# Variants of a minibinder against basic phospholipase A2 cPm05

The target is basic phospholipase A2 cPm05 from Laticauda semifasciata.

Target sequence: NLVQFTYLIQCANKGSRASYHYADYGCYCGAGGSGTPVDELDRCCKVHDDCYGEAEKMGCYPKLTMYNYYCGTEGPYCNTKTDCQRYVCACDLQAAKCFARSPYNNKNYNIDTSKRCK

Starting binder sequence: DMFENLLQRASRIQQLAEKYLVDGDEDALKEGRKLYKEFIKDYKSFIKKLEGSEDKRDKEALLRFFIKMLVDTGIFPPQ

Here is the predicted structure of the unmutated complex.
Amino acid sequence: NLVQFTYLIQCANKGSRASYHYADYGCYCGAGGSGTPVDELDRCCKVHDDCYGEAEKMGCYPKLTMYNYYCGTEGPYCNTKTDCQRYVCACDLQAAKCFARSPYNNKNYNIDTSKRCK
Amino acid sequence: DMFENLLQRASRIQQLAEKYLVDGDEDALKEGRKLYKEFIKDYKSFIKKLEGSEDKRDKEALLRFFIKMLVDTGIFPPQ
């Protein structure tokens, strides 16, 4: 679920950046999205949005489904078996790792998506 | 830590919402709505206690995001 996603984000970046920084970024990080991603981090979010879209097509609830995960010394990983839990955990894990390796541009936080995301 | 407690409670409410939406679990709906009401009350108290702290804005923003996501399910009342 989305709460678990924030823990995966912090596990992947080893606490270097609080997860709320990713909740309103670019065109795709946060609620819905459209247009061309503004940078690498925004592309991570677009891939994550598309991944959730596929989970929804399977009949899953990616924002709500609770999965089992683990934060180890080498980063986060999924430890879960059901189809929806596995798929959604994989979406979140991929995004958390993508966020950790992507530059964060403060100017892309809280942009005017109605003007810039066409 | 109260912030961590609130996050875990939000996660539990999300889980109960899923049980209702997928399985039609009416008991999960009833429990989820009860926990949501208690969560909102404690969220408001927590934010008041954070007055003046360096990280208040950030913690409030994240909790508001989860409240919005819960309300968007159509199961829980808006704030």

All structures here are predictions, and the binding outcomes are computed from them rather than measured.

## Ser11 to Phe and Gln15 to Leu

Changing Ser11 to Phe and Gln15 to Leu in the binder's first helix is predicted to impair binding severely. In the starting design, which remains the incumbent, Ser11 hydrogen-bonds to target Asn1 and touches Val3, while Gln15 lies against target Met66. The variant cannot be placed reliably. Phenylalanine adds bulk and lacks serine's hydroxyl, a plausible cause, although the two edits are not tested separately.

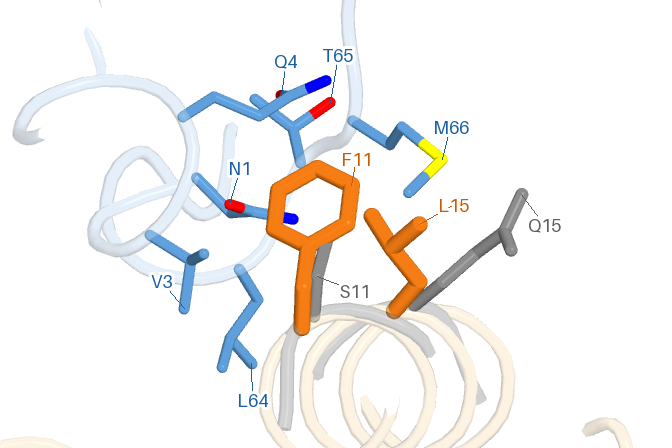
Ser11 to Phe and Gln15 to Leu are laid onto the earlier pose, with old side chains gray, new ones orange, and target residues including Asn1, Val3 and Met66 blue. Only one of the repeated predictions is pictured each time, with dashes for its possible hydrogen bonds; the text goes by what most predictions agree on, which may be fewer bonds.

## Leu7 to Tyr

Leu7 to Tyr brings a large predicted loss. This first-helix leucine only grazes target Val3 and Tyr7, yet with tyrosine in its place no dependable binding mode emerges. Such light contacts do not explain the loss, though the larger ring may lack room.

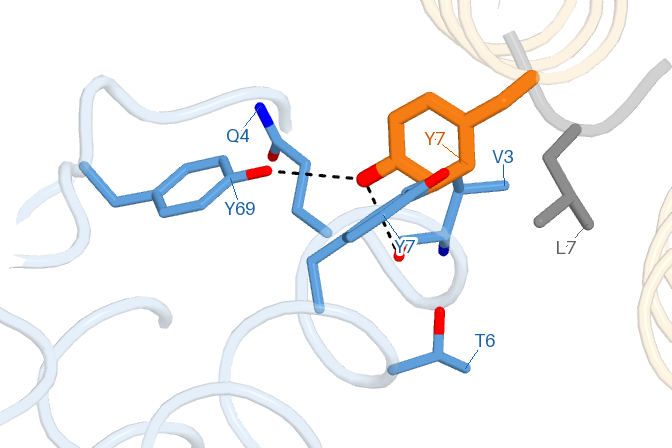
Leu7 to Tyr is shown near target Val3, Thr6 and Tyr7.

## Gln14 to Trp

Gln14 to Trp is strongly disfavored by the calculation. From the first helix, the glutamine hydrogen-bonds to target Asn1 and rests against both Asn1 and Leu64. The variant's position on the target is uncertain, so crowding by the broad, rigid indole is only an inference.

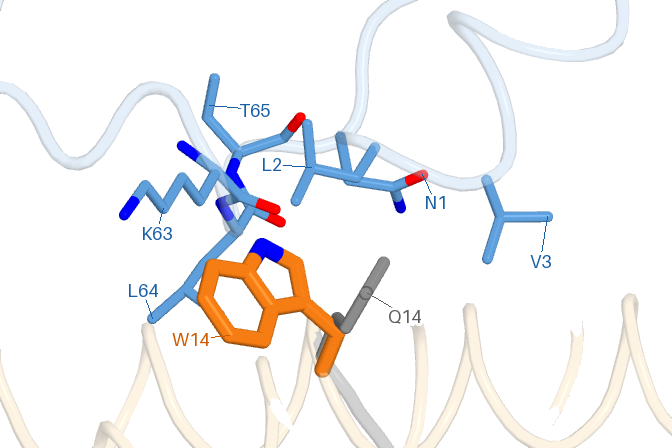
Gln14 to Trp is overlaid on the earlier pose beside target Asn1, Val3 and Leu64.

## Leu7 to Ser

Leu7 to Ser is expected to reduce affinity. Leucine's marginal contact with target Val3 and Tyr7 gives way to a poorly defined complex. Serine offers less nonpolar surface and supports a helix less well, and either property might matter here.

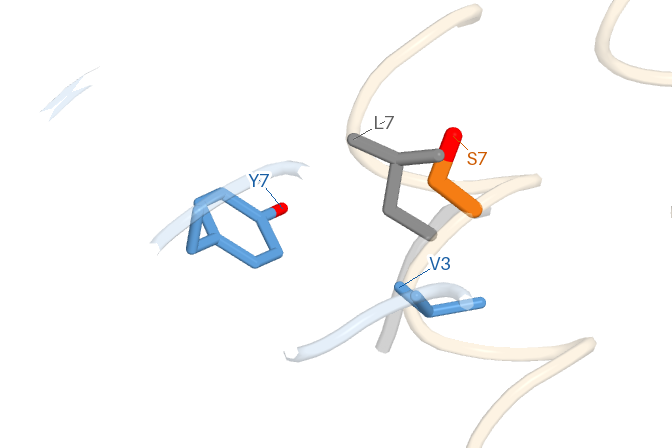
Leu7 to Ser appears with target Val3 and Tyr7.

## Leu21 to Phe and Phe66 to Asn

With Leu21 to Phe and Phe66 to Asn, predicted binding is greatly reduced. Leu21, on the first helix, meets target Tyr61, and Phe66, on the third, covers target Leu2 and Val3. No reliable arrangement is found for the variant. An amide seems a poor partner for those aliphatic groups, but the added bulk at position 21 could also be responsible.

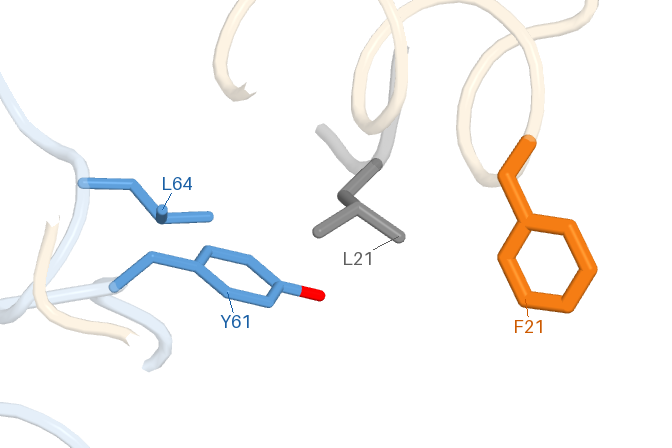
Leu21 to Phe is superimposed on the earlier pose near target Tyr61 and Leu64.

## Leu7 to Ile

Leu7 to Ile leaves predicted binding essentially unchanged, and the starting design remains the incumbent. Isoleucine sits more fully against target Tyr7, and binder Gln14 gains a hydrogen bond to the backbone of target Leu2, without evident benefit. Taken with tyrosine and serine, this suggests that position 7 prefers a medium-sized aliphatic group.

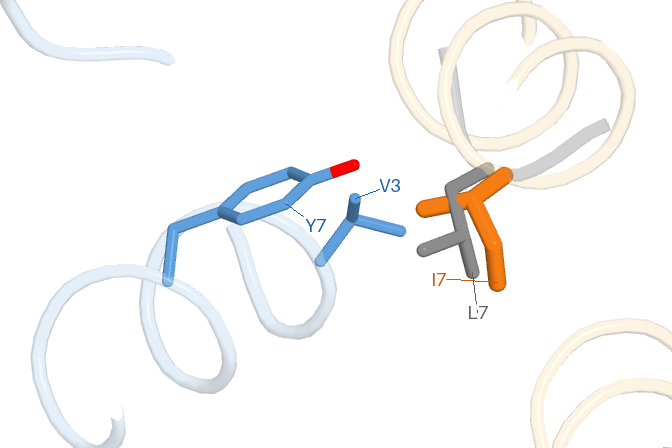
Leu7 to Ile is drawn beside target Val3 and Tyr7.

## Asp58 to Phe

Asp58 to Phe, in the third helix, is expected to enhance affinity greatly, and this variant becomes the incumbent. Aspartate touches only target Tyr20, whereas phenylalanine reaches Tyr20, His21 and Tyr109. Elsewhere, binder Phe3 and Lys59 come against target Tyr20, and binder Ala17 against target Leu64. This aromatic patch probably suits a nonpolar ring better than a carboxylate, which is costly to withdraw from water.

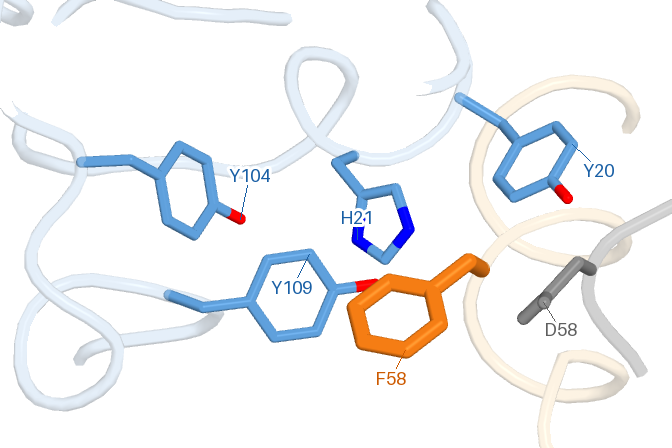
Asp58 to Phe is shown among target Tyr20, His21, Tyr104 and Tyr109.

## Leu21 to Tyr

Leu21 to Tyr is predicted to impair binding severely. Both side chains contact target Tyr61, but the surroundings shift. Binder Ser11, Gln14 and Glu18 gain hydrogen bonds involving backbone atoms, while Gln14 loses its bond to target Asn1. Binder Glu4 and Leu62 also lose their packing against target Tyr7 and Thr6, respectively. The larger ring may unsettle the fit across the interface.

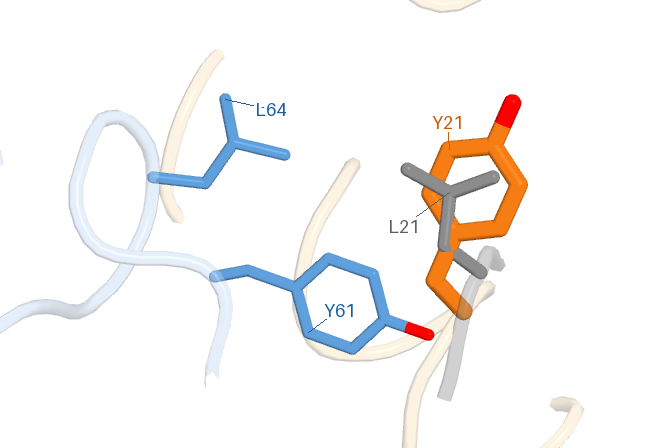
Leu21 to Tyr appears next to target Tyr61 and Leu64.

## Leu21 to His and Phe58 to Val

Combining Leu21 to His with Phe58 to Val gives a large predicted loss. The edits alter both the leucine against target Tyr61 and the ring spanning target Tyr20, His21 and Tyr109, and the resulting pose is unreliable. Histidine's polarity and valine's short reach are each plausible causes.

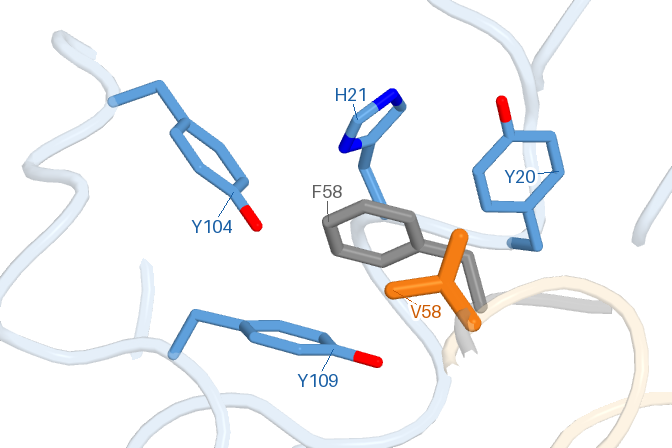
Phe58 to Val is drawn with target Tyr20, His21 and Tyr109.

## Gln14 to Met

Gln14 to Met is favored by the calculation and joins Phe58 in the incumbent. Methionine gives up the hydrogen bond to target Asn1 but still lies against Asn1 and Leu64, and now meets Val3 too. Binder Ala17 loses its packing with target Leu64. A flexible, nonpolar chain apparently follows this surface better than either glutamine's amide or tryptophan's rigid rings.

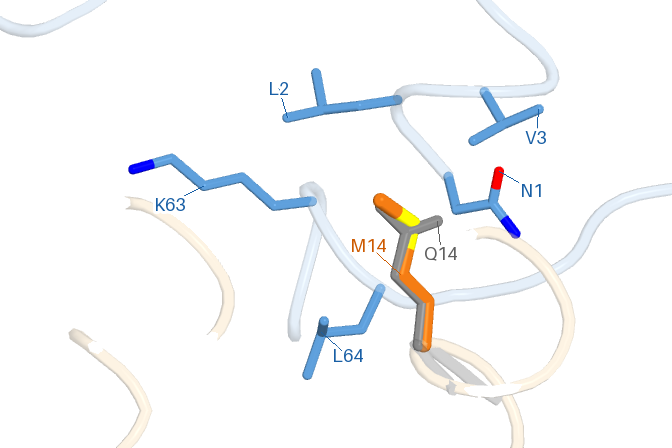
Gln14 to Met is shown beside target Asn1, Val3 and Leu64.

## Glu4 to Asp

After Glu4 to Asp, predicted binding is about the same, and the edit is not kept. Glutamate, early in the first helix, hydrogen-bonds to target Tyr7, which the shorter aspartate scarcely reaches. That bond seems to contribute little, perhaps because water can replace it.

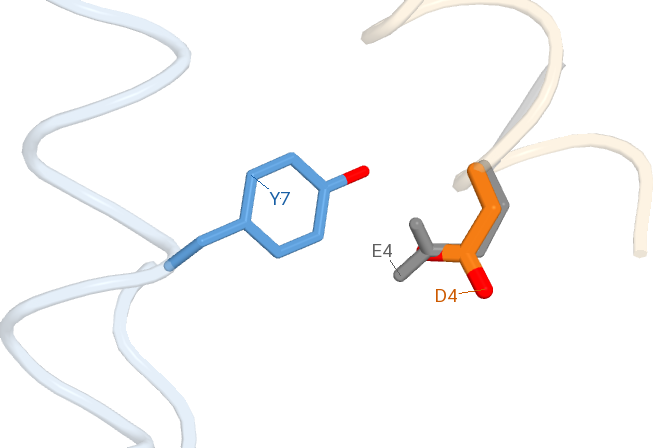
Glu4 to Asp appears opposite target Tyr7.

## Ala17 to Glu

Ala17 to Glu, in the first helix, is expected to reduce affinity. Glutamate makes fuller contact with target Leu64 than alanine does, but binder Thr73 loses its own contact with that leucine. Bringing a charge to a hydrophobic side chain is probably a poor exchange.

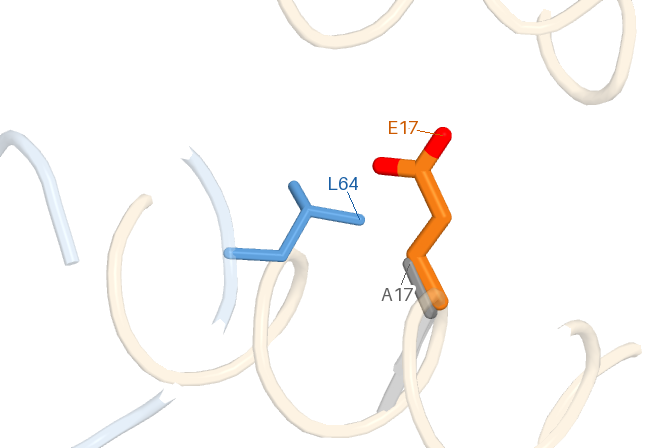
Ala17 to Glu is drawn next to target Leu64.

## Lys59 to Phe and Phe66 to Gln

The third-helix pair Lys59 to Phe and Phe66 to Gln is heavily disfavored by the calculation. In the incumbent, Lys59 leans on target Tyr20 and Phe66 on target Leu2 and Val3; the variant has no trustworthy placement. A polar replacement for Phe66 again accompanies a large predicted loss, suggesting that the ring matters, though neither trial isolates it.

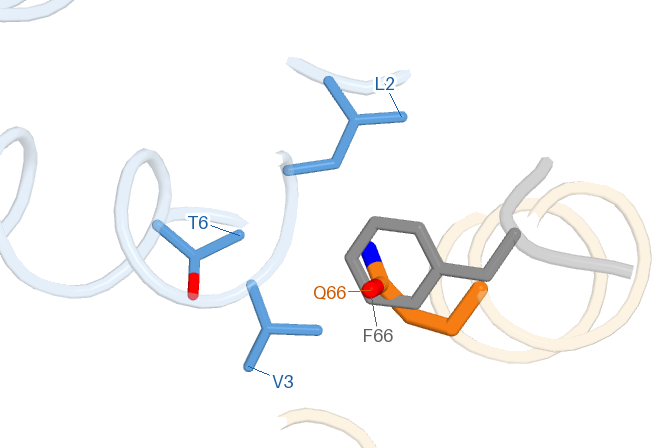
Phe66 to Gln is shown with target Leu2, Val3 and Thr6.

## Phe65 to Thr and Met69 to Ala

Phe65 to Thr and Met69 to Ala together are predicted to improve binding, and both third-helix edits enter the incumbent. Phe65 contacts target Leu2, Gly30 and Ala31, whereas threonine only skims Leu2, Ala23 and Gly30. Ala69 retains methionine's contact with target Lys63 but not with Leu2. Meanwhile, binder Phe66 gains contact with target Thr6. Smaller side chains may let the helix settle better, but neither edit can be credited alone.

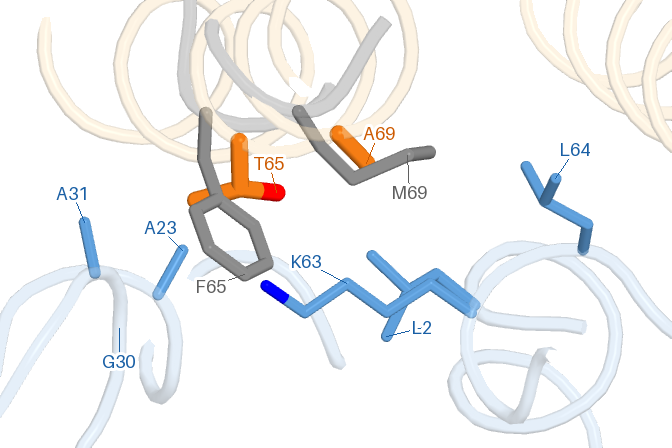
Phe65 to Thr and Met69 to Ala appear near target Leu2, Gly30, Ala31 and Lys63.

## Phe58 to His and Leu62 to Phe

Phe58 to His with Leu62 to Phe produces a predicted loss. Histidine keeps the contacts with target Tyr20, His21 and Tyr109. One helical turn along, Phe62 adds target Ser19 to leucine's partners Thr6, Tyr20 and Ala23. The contacts alone do not explain the outcome; polarity at position 58 or bulk at 62 might.

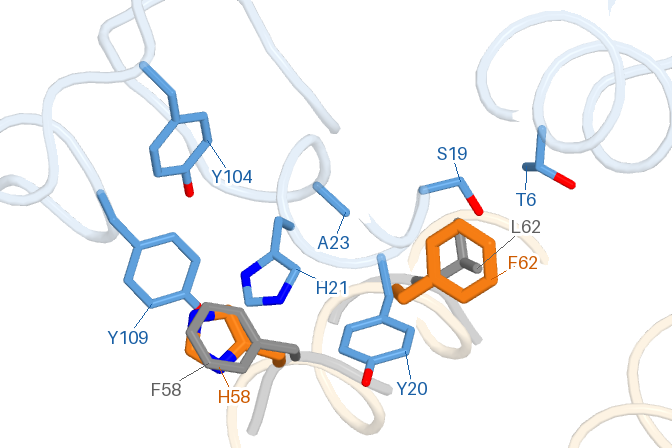
Phe58 to His and Leu62 to Phe are drawn among target Thr6, Ser19, Tyr20, His21 and Tyr109.

## Asp55 to Met

Asp55 to Met makes no appreciable difference to predicted binding, so the incumbent stands. Both side chains rest on target Tyr20 from the third helix, but only aspartate hydrogen-bonds to it. Either the bond is worth little or methionine's nonpolar contact may compensate.

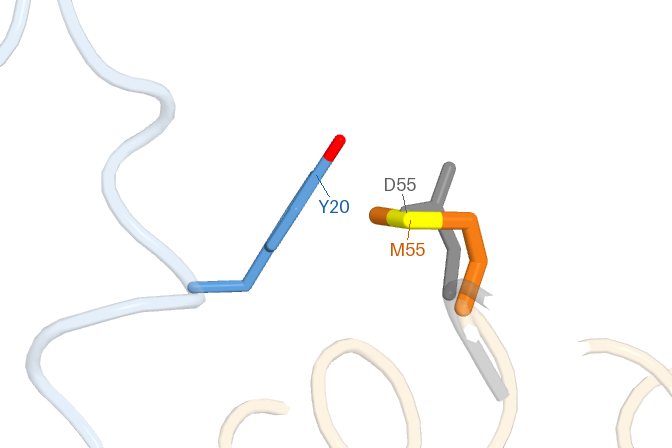
Asp55 to Met is shown against target Tyr20.

## Glu18 to Arg and Lys59 to Thr

When Glu18 to Arg is paired with Lys59 to Thr, predicted binding is reduced. On the first helix, arginine still hydrogen-bonds to target Thr65 and also touches Leu64, while binder Leu7 gains contact with target Tyr7. On the third, threonine nearly loses lysine's contact with target Tyr20. Binder Asp55 no longer packs against that ring, nor do Leu62 and Phe66 against target Thr6. This loosening may outweigh the additions, whichever edit causes it.

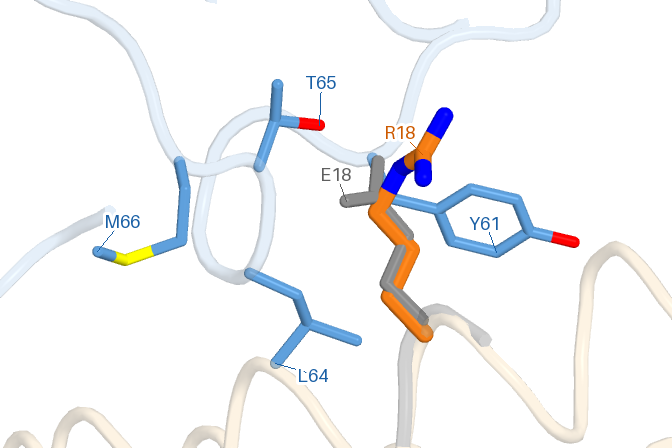
Glu18 to Arg appears beside target Leu64, Thr65 and Met66.

## Leu62 to Val

Leu62 to Val is disfavored by the calculation. Valine still meets target Tyr20 and Ala23 but, unlike leucine, misses Thr6. Its shorter reach and weaker preference for helices could both contribute.

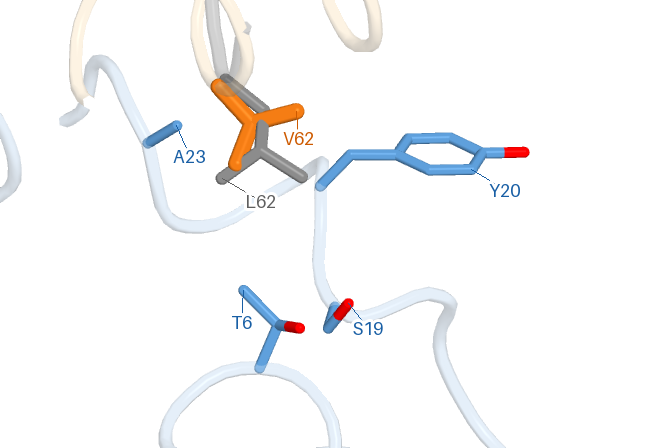
Leu62 to Val is drawn with target Thr6, Tyr20 and Ala23.

## The final design and what the target favors

The best design in the series carries Gln14 to Met, Asp58 to Phe, Phe65 to Thr and Met69 to Ala. Its interface is confidently modelled, and its predicted binding is greatly improved over the start.

Final binder sequence: DMFENLLQRASRIMQLAEKYLVDGDEDALKEGRKLYKEFIKDYKSFIKKLEGSEDKRFKEALLRTFIKALVDTGIFPPQ

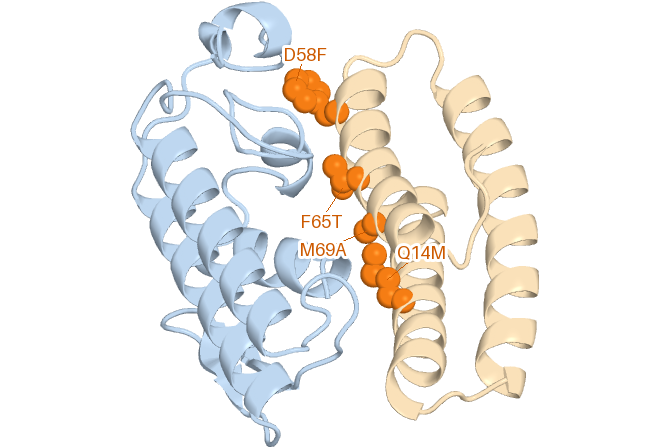
The final complex is shown with the target pale blue, the binder pale orange and the side chains that differ from the start as orange spheres.

The predictions favor nonpolar side chains of well-matched size along the binder's first and third helices. The clearest preference is for phenylalanine at position 58, facing target Tyr20, His21 and Tyr109. Flexible methionine suits position 14, beside target Asn1, Val3 and Leu64. Leucine is preferred at 21, against target Tyr61, and at 62, spanning target Thr6, Tyr20 and Ala23, while position 7 accepts leucine or isoleucine.

Paired edits give less certain support for keeping binder Phe66 over target Leu2, Val3 and Thr6, with small neighbors at 65 and 69. The same caution applies to retaining binder Ser11, Glu18 and Lys59 against target Asn1, Thr65 and Tyr20, respectively. The hydrogen bonds from binder Glu4 and Asp55 each appear dispensable.

The predictions argue against large aromatic groups at binder positions 7, 14 and 21, serine at 7, glutamate at 17, a shortened side chain at 62 and, probably, polar amides at 66.